The target was phosphoribosylformylglycinamidine synthase subunit PurS from a candidate division WOR-3 bacterium.

Target sequence: MPDFRVSVIVRMREDLPEPQGMALEKVLKRLGYDKIREIRVGKVIEFNASGESKEEVKKVVENLAKSIFSNPVIEDFEIRIEEQ

Starting antibody Fv, numbered sequentially along each chain: VH: EVQLQESGPSLVKPSQTLSLTCSVTGDSVTRRIWSWIRKFPGNKLEYMGYILKDGFTIYHPSLKSRISITRDTSKNQYYLQLNSVTTEDTATYYCASELSFVWGAGTTVTVSS VL: DIVLTQSPATLSVTPGDSVSLSCRASQSVSYFLHWYQQKSHESPRLLIKYANQSASGIPSRFSGSGSGTDFTLSINSVETEDFGMYFCQQVKHRPRTFGGGTKLEIK

Structure prediction before any mutation:
Amino acid sequence: MPDFRVSVIVRMREDLPEPQGMALEKVLKRLGYDKIREIRVGKVIEFNASGESKEEVKKVVENLAKSIFSNPVIEDFEIRIEEQ
Amino acid sequence: EVQLQESGPSLVKPSQTLSLTCSVTGDSVTRRIWSWIRKFPGNKLEYMGYILKDGFTIYHPSLKSRISITRDTSKNQYYLQLNSVTTEDTATYYCASELSFVWGAGTTVTVSS
Amino acid sequence: DIVLTQSPATLSVTPGDSVSLSCRASQSVSYFLHWYQQKSHESPRLLIKYANQSASGIPSRFSGSGSGTDFTLSINSVETEDFGMYFCQQVKHRPRTFGGGTKLEIK
């Protein structure tokens, strides 16, 4: 069966504050990097998956991203899939 | 303005299926995340599950084997089905919108012989 | 499951008193905590979303504070309409959970 490398990029919704990014921005301002603004931190979940096609793997990963990898009320996600 | 109204039976016998309807007005059932929540005697609230904008459902793990949440876009309704009920399922059931924080008035369901 | 412990279970006050209700989470929920009011025979009403944001149409005497595991709902100068149940809810972790509630009653 073909192998795929999957990346699920998870970010806080744009309309919600993101505390880690806010903390980093505060640190950078103290260090004099005032021109770096609106820092936001997310997560990437990466793994290998086997499947008969890219479309099959994408459907499974979309379901996992909605149910396990993200909280769809407060987060958005993006899926990237490459055949290996 | 979004409004939610629960409907269904007030009495269900043990081992039967509880079926409830939430009628939505003021927005399309496909444009929001909708949930079912219940309040037991003694004021304990339990989040049962929700249906996403694309129809994907997420359930509380303790209910996963017997719960179903579905929707009908032509009627602008979504539904709760809870199989194999017991007297411990006696509660007030609410439908709610996750992101607009609107709740229905609630409907009390008693599970009794 | 994330346990939300609300204290006190009952709070007896005279109108005009200022009070604080506590909600403590068993693990961090960041700021993903909401406060609801529920009066007898009514559905829950959102007071505070995301720890400290007032919901639309909520009197300014209600305010929220805290983050992580410790959260407070404050009511400055309680009015007679404020008596009822108060619940916190976390939406950070699955399953979403509610606290056991605090009953605010007249002394």

All structures and mutation effects came from computational prediction, not measurement.

The first step changed VH Leu99 to His and VL Tyr50 to Asn, at positions that had rested on target Val73 and Leu16, respectively. Predicted binding was indistinguishable from that of the parent sequence (the best design so far), which was kept. His99 made no stable contact and Asn50 only grazed Leu16, but VH Tyr50 now met Val73, perhaps compensating.

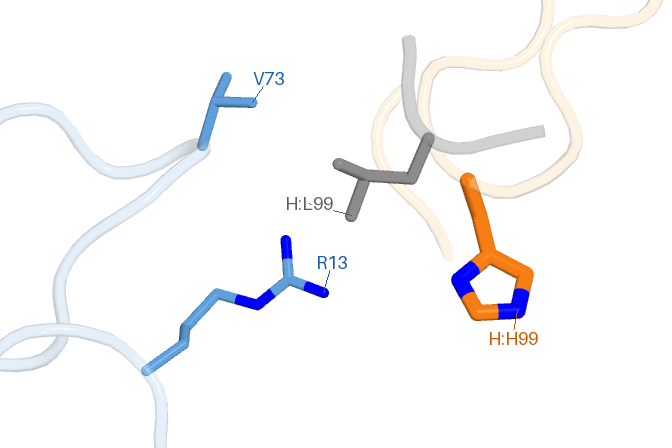
VH Leu99 to His near target Arg13 and Val73, with the old side chain gray, the new one orange and target residues blue. Throughout, dashed lines are the polar contacts of just the one model drawn; the text counts only contacts that most of the models share.

Next came VL Arg96 to Gln, in CDR-L3, where the arginine had lain against target Val73. This yielded a binder predicted to grip more firmly, and it became the parent sequence. Gln96 hardly reached Val73, while VH Tyr50 gained contact there. Removing a charge from beside a hydrophobic side chain may have helped.

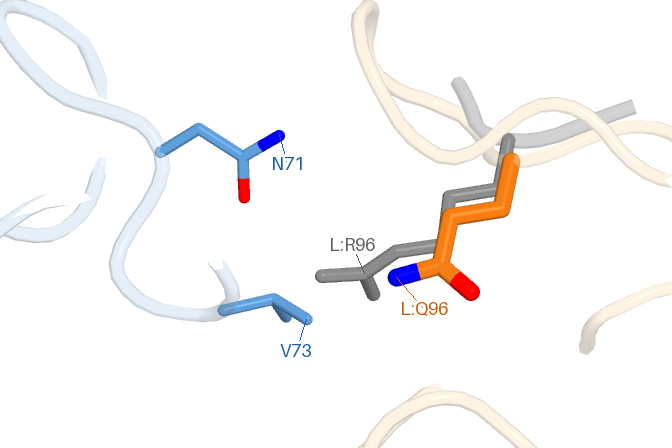
VL Arg96 to Gln, with target Asn71 and Val73.

VH Ile33 to Val was paired with VL Arg94 to Asp. Ile33 had touched target Pro72, and Arg94 had hydrogen-bonded to the backbone of target Lys66, Ser67 and Ser70. The model expected greatly diminished binding, and both were dropped. No reliable pose emerged. Aspartate cannot donate hydrogen bonds to backbone carbonyls, a plausible cause, though the valine may have contributed.

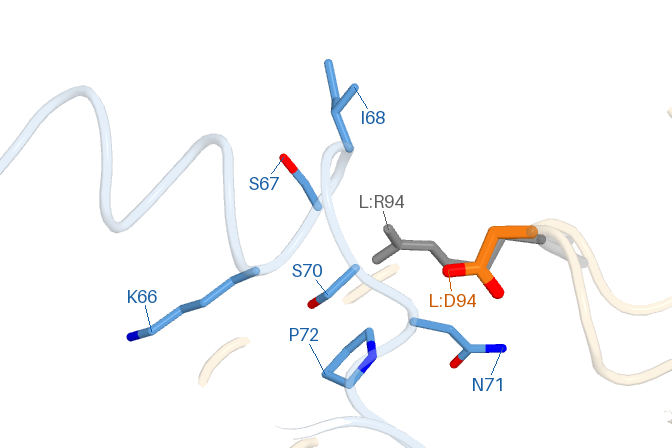
VL Arg94 to Asp, with target Lys66 to Ile68 and Ser70 to Pro72.

VL Phe32 to Gly removed a CDR-L1 ring that had sat against target Met12 and Ile74. The modelled complex seemed far more loosely bound, and the mutation was discarded. The binder could not be placed with confidence, suggesting that this hydrophobic patch needed covering.

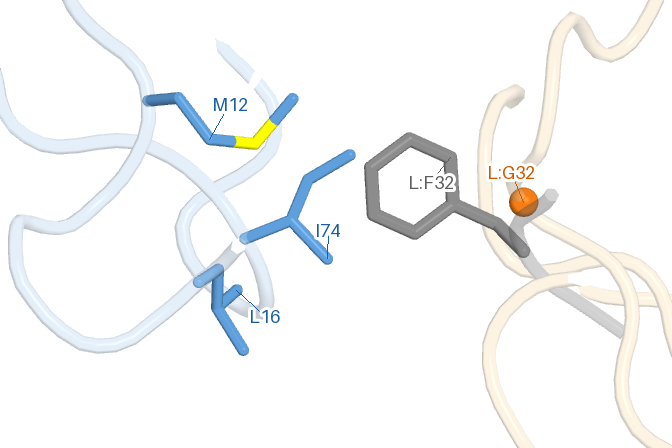
VL Phe32 to Gly, with target Met12, Leu16 and Ile74.

VL Lys92 to Tyr altered a residue whose backbone had hydrogen-bonded to target Asn71. Per the model, this probably left affinity unchanged, so lysine stayed. Tyr92 kept the bond, which needs no particular side chain, and added contact with target Ile74 to no evident benefit.

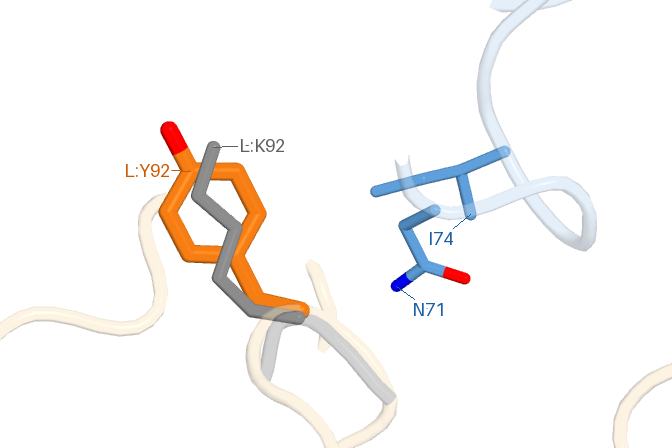
VL Lys92 to Tyr, with target Asn71 and Ile74.

Its neighbor, which also bonded to target Asn71 through the backbone, was changed next: VL Val91 to Phe. Set against the parent sequence, this variant had superior predicted binding and replaced it. Phe91 preserved the bond and reached target Ile74, probably filling hydrophobic space that valine was too short to occupy.

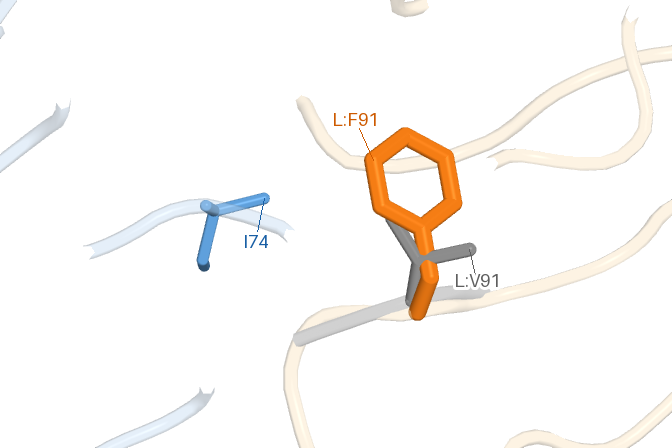
VL Val91 to Phe, with target Ile74.

VL Lys92 to Thr revisited the other backbone partner of target Asn71. The resulting binder was predicted to hold less firmly and was set aside. The bond survived and VL Phe32 gained target Leu16, so the contacts did not explain the decline.

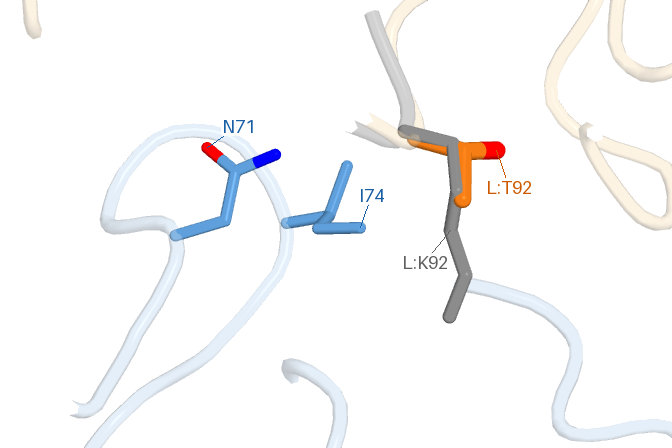
VL Lys92 to Thr, with target Asn71 and Ile74.

One step combined VH Ile33 to Thr with VL Phe32 to Pro. Ile33 had by then settled on target Val73, and Phe32 covered target Met12 and Ile74. Expected binding fell sharply, and neither was retained. Thr33 scarcely met Val73 and Pro32 kept only Ile74. VL Phe91 lost Ile74 and VL Lys92 its bond to target Asn71, although VL Tyr31 gained Met12 and VL Tyr50 gained target Pro17. Either smaller side chain could have unsettled the fit.

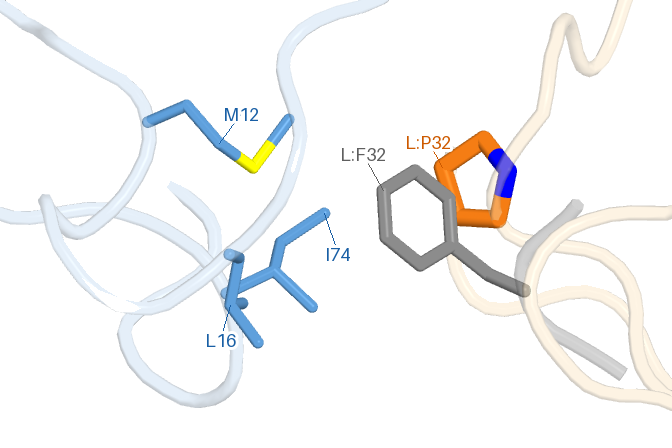
VL Phe32 to Pro, with target Met12, Leu16 and Ile74.

VH Asp54 to Tyr replaced the CDR-H2 residue that had formed a salt bridge with target Lys66. The complex seemed much looser in the prediction, so aspartate remained. The model found no convincing pose, possibly because the lysine had lost its charge partner.

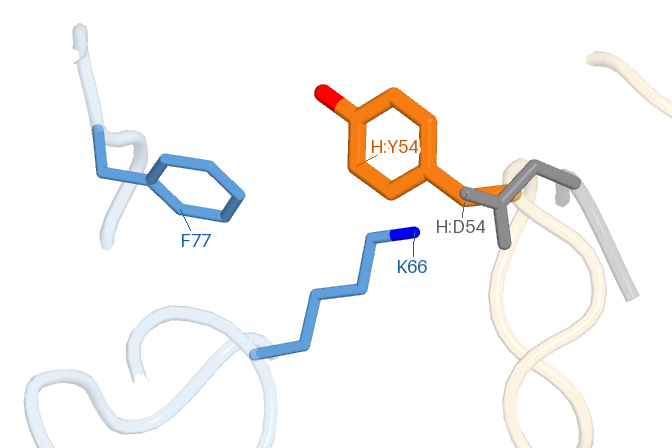
VH Asp54 to Tyr, with target Lys66 and Phe77.

VH Ile33 to Val was then combined with VH Leu52 to Pro. Ile33 had contacted target Val73, and Leu52 target Lys66 and Pro72. Per the model, the pair probably lowered affinity greatly, and it was rejected. The pose was again uncertain. Both mutations trimmed hydrophobic side chains, and proline may have distorted CDR-H2, but their effects could not be separated.

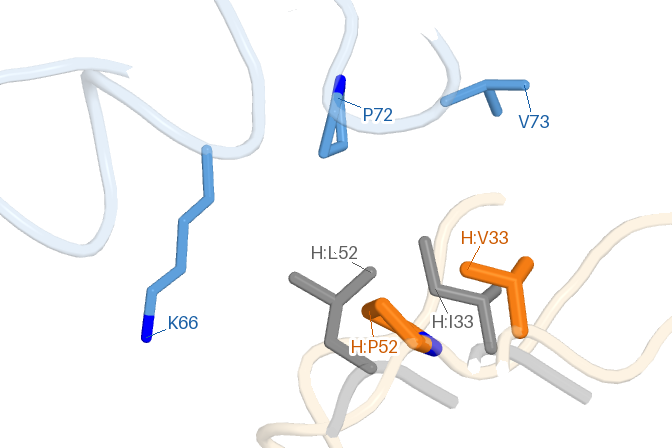
VH Leu52 to Pro and VH Ile33 to Val, with target Lys66, Pro72 and Val73.

VH Leu99 to Asn put a polar residue in CDR-H3 where leucine had leaned on target Val73. Its predicted binding surpassed that of the parent sequence, and it was carried forward. Asn99 only brushed target Arg13 and Val73. No firm new contact explained the gain, but leucine's packing was apparently dispensable.

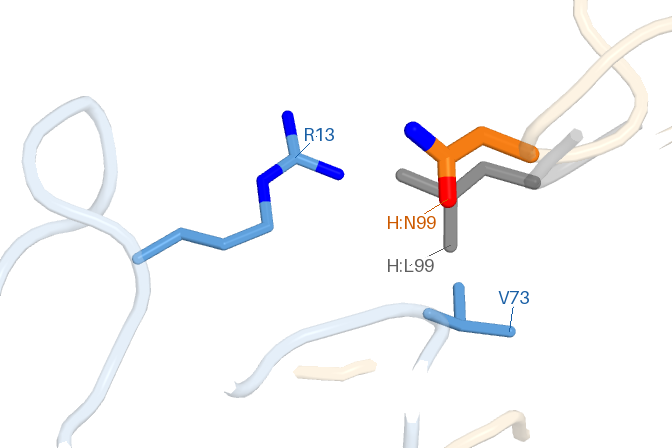
VH Leu99 to Asn, with target Arg13 and Val73.

VL Arg94 to Gln neutralized a side chain then hydrogen-bonded to the backbone of target Ser67 and Ser70. This gave a binder predicted to grip about as firmly, and it was not adopted. Gln94 lightly touched both serines and target Asn71 and Pro72, while VH Tyr50 gained Pro72. A positive charge therefore seemed optional here.

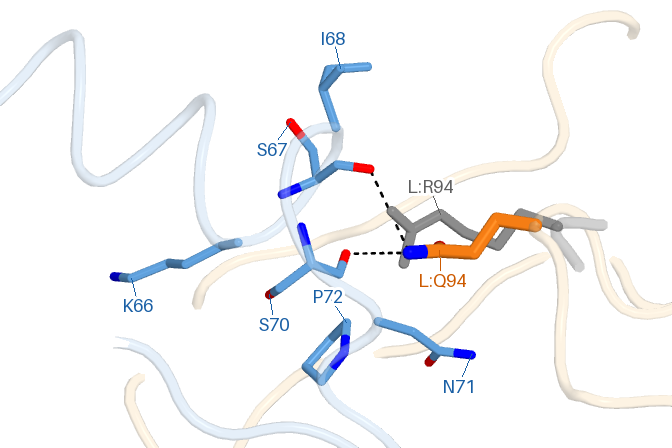
VL Arg94 to Gln, with target Lys66 to Ile68 and Ser70 to Pro72.

VH Phe56 to Arg exchanged a ring that had lain across target Asn63, Lys66 and Ser67. The model expected much weaker binding, so phenylalanine was kept. The binder took a different pose, with Arg56 just grazing target Asp76. Arginine probably covered the helix poorly and may have been repelled by Lys66.

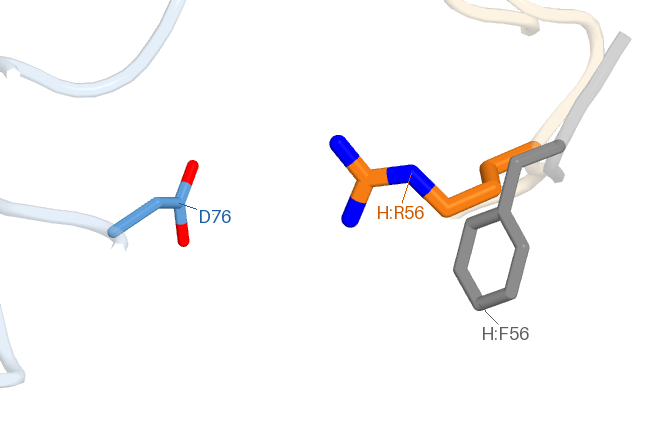
VH Phe56 to Arg, with target Asp76 and the old binder laid onto the new pose.

VL Tyr50 to Val shortened the CDR-L2 residue resting on target Leu16. The modelled complex seemed more loosely bound, and the parent sequence stood. Val50 touched target Pro17 instead, VL Phe32 picked up Leu16, and VL Tyr31 lost its hydrogen bond to the Pro17 backbone. That loss may have mattered more than the ring itself, since asparagine had been tolerated here alongside VH His99.

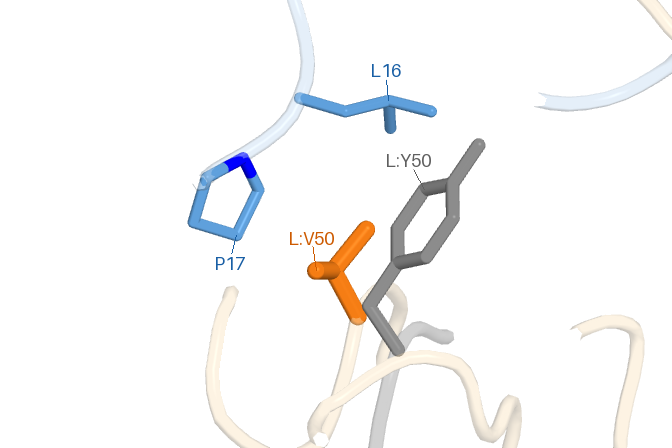
VL Tyr50 to Val, with target Leu16 and Pro17.

VH Asn99 to Gly came together with VL Arg94 to Lys. Asn99 had skimmed target Arg13 and Val73, and Arg94 had bonded to the backbone of target Ser67 and Ser70. Per the model, the pair probably boosted affinity, and it entered the parent sequence. Gly99 made no lasting contact, Lys94 bonded to the backbone of target Lys66 as well as both serines, and VH Ile33 regained Val73. Lysine may have suited the carbonyls at the helix end, or glycine may have made room; neither was tested alone.

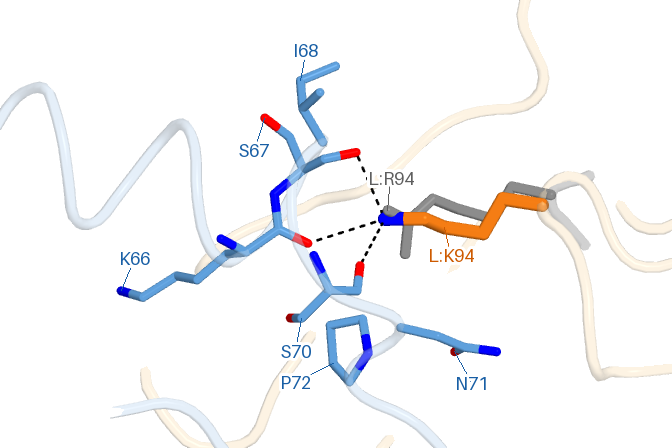
VL Arg94 to Lys, with target Lys66 to Ile68 and Ser70 to Pro72.

VH Asp54 to Thr put a hydroxyl in place of the carboxylate paired with target Lys66. Compared with the parent sequence, predicted binding was far inferior, and the mutation was dropped. Thr54 hydrogen-bonded to Lys66, and VH Ile33 lost target Val73. A neutral bond seemed a poor substitute for the salt bridge.

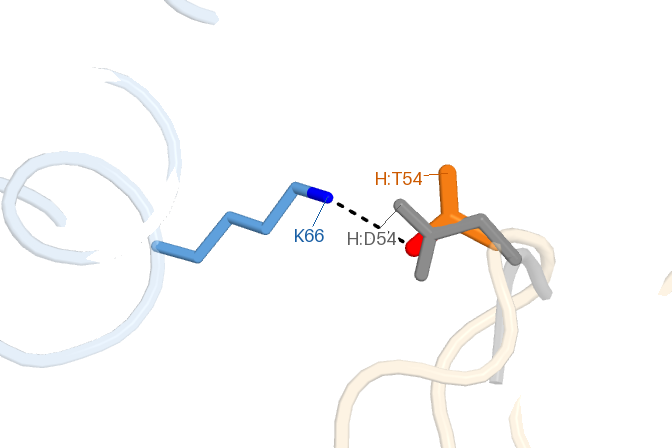
VH Asp54 to Thr, with target Lys66.

Another step joined VH Asp54 to Asn with VL Tyr31 to Leu. Asp54 had paired with target Lys66, while Tyr31 had touched target Pro17 and Pro19 and hydrogen-bonded to the Pro17 backbone. The predicted grip was far weaker, and both were discarded. No dependable pose was found. Losing the charge fitted the other results at VH 54, leaving the leucine's share unknown.

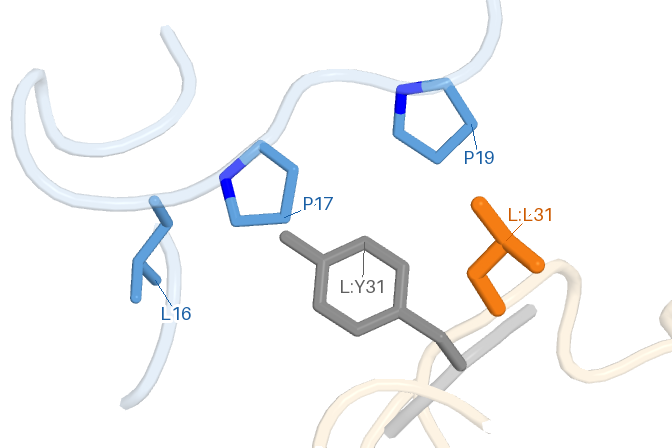
VL Tyr31 to Leu, with target Leu16, Pro17 and Pro19.

VL Tyr31 to Trp and VL Phe32 to Leu changed adjacent rings, the first set against target Pro17 and Pro19, the second against target Met12 and Ile74. The model expected a steep drop in binding, so the parent sequence was kept. Trp31 retained both prolines but not the hydrogen bond, and Leu32 held only Ile74. VH Ile33 lost target Val73, while VL Lys94 gained target Asn71. The missing hydroxyl, the uncovered Met12 or both could have been responsible.

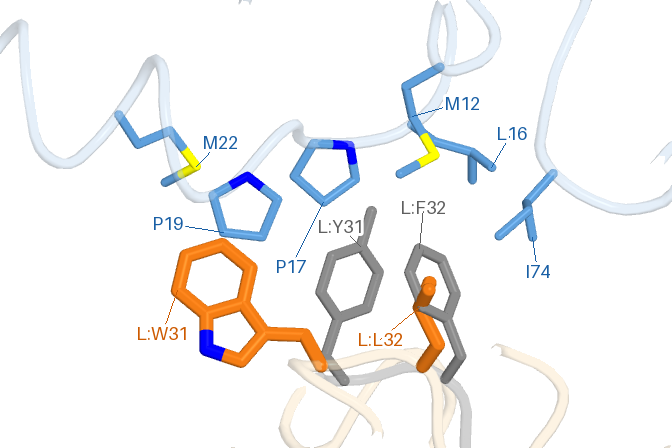
VL Tyr31 to Trp and VL Phe32 to Leu, with target Met12, Leu16, Pro17, Pro19, Met22 and Ile74.

The best design carried VH Leu99 to Gly, VL Val91 to Phe, VL Arg94 to Lys and VL Arg96 to Gln. It had a confidently modelled interface and was predicted to bind far better than the starting Fv.

Final sequence: VH: EVQLQESGPSLVKPSQTLSLTCSVTGDSVTRRIWSWIRKFPGNKLEYMGYILKDGFTIYHPSLKSRISITRDTSKNQYYLQLNSVTTEDTATYYCASEGSFVWGAGTTVTVSS VL: DIVLTQSPATLSVTPGDSVSLSCRASQSVSYFLHWYQQKSHESPRLLIKYANQSASGIPSRFSGSGSGTDFTLSINSVETEDFGMYFCQQFKHKPQTFGGGTKLEIK

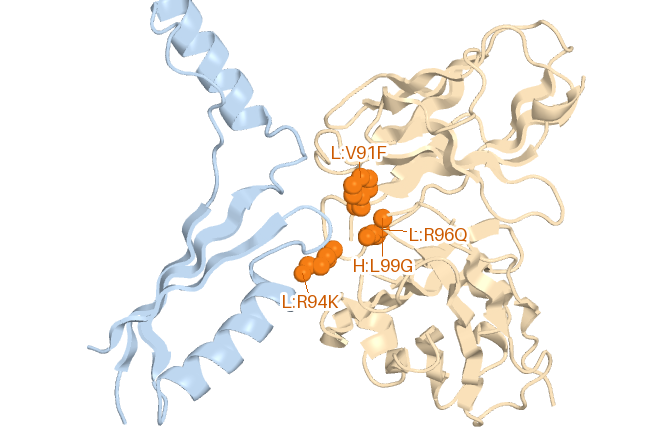
The final complex, with the target pale blue, the binder pale orange and side chains that differ from the start as orange spheres.

Overall, the predictions favored aspartate at VH 54 facing target Lys66, phenylalanine at VH 56 across the same helix, and phenylalanines at VL 32 and VL 91 over the target's Met12 and Ile74 patch. They also favored tyrosine at VL 50 on target Leu16 and a hydrogen-bond donor such as lysine at VL 94, with the backbone of VL 91 and VL 92 bonded to target Asn71. VL Tyr31 on target Pro17 and Pro19, and hydrophobic VH Ile33 and Leu52 around target Pro72 and Val73, looked worth keeping, though they were only changed in pairs. Small or neutral polar residues suited VH 99, and glutamine suited VL 96. The predictions argued against neutralizing VH 54, arginine at VH 56, shrinking VL 32, threonine at VL 92, valine at VL 50 and, less certainly, an acid at VL 94.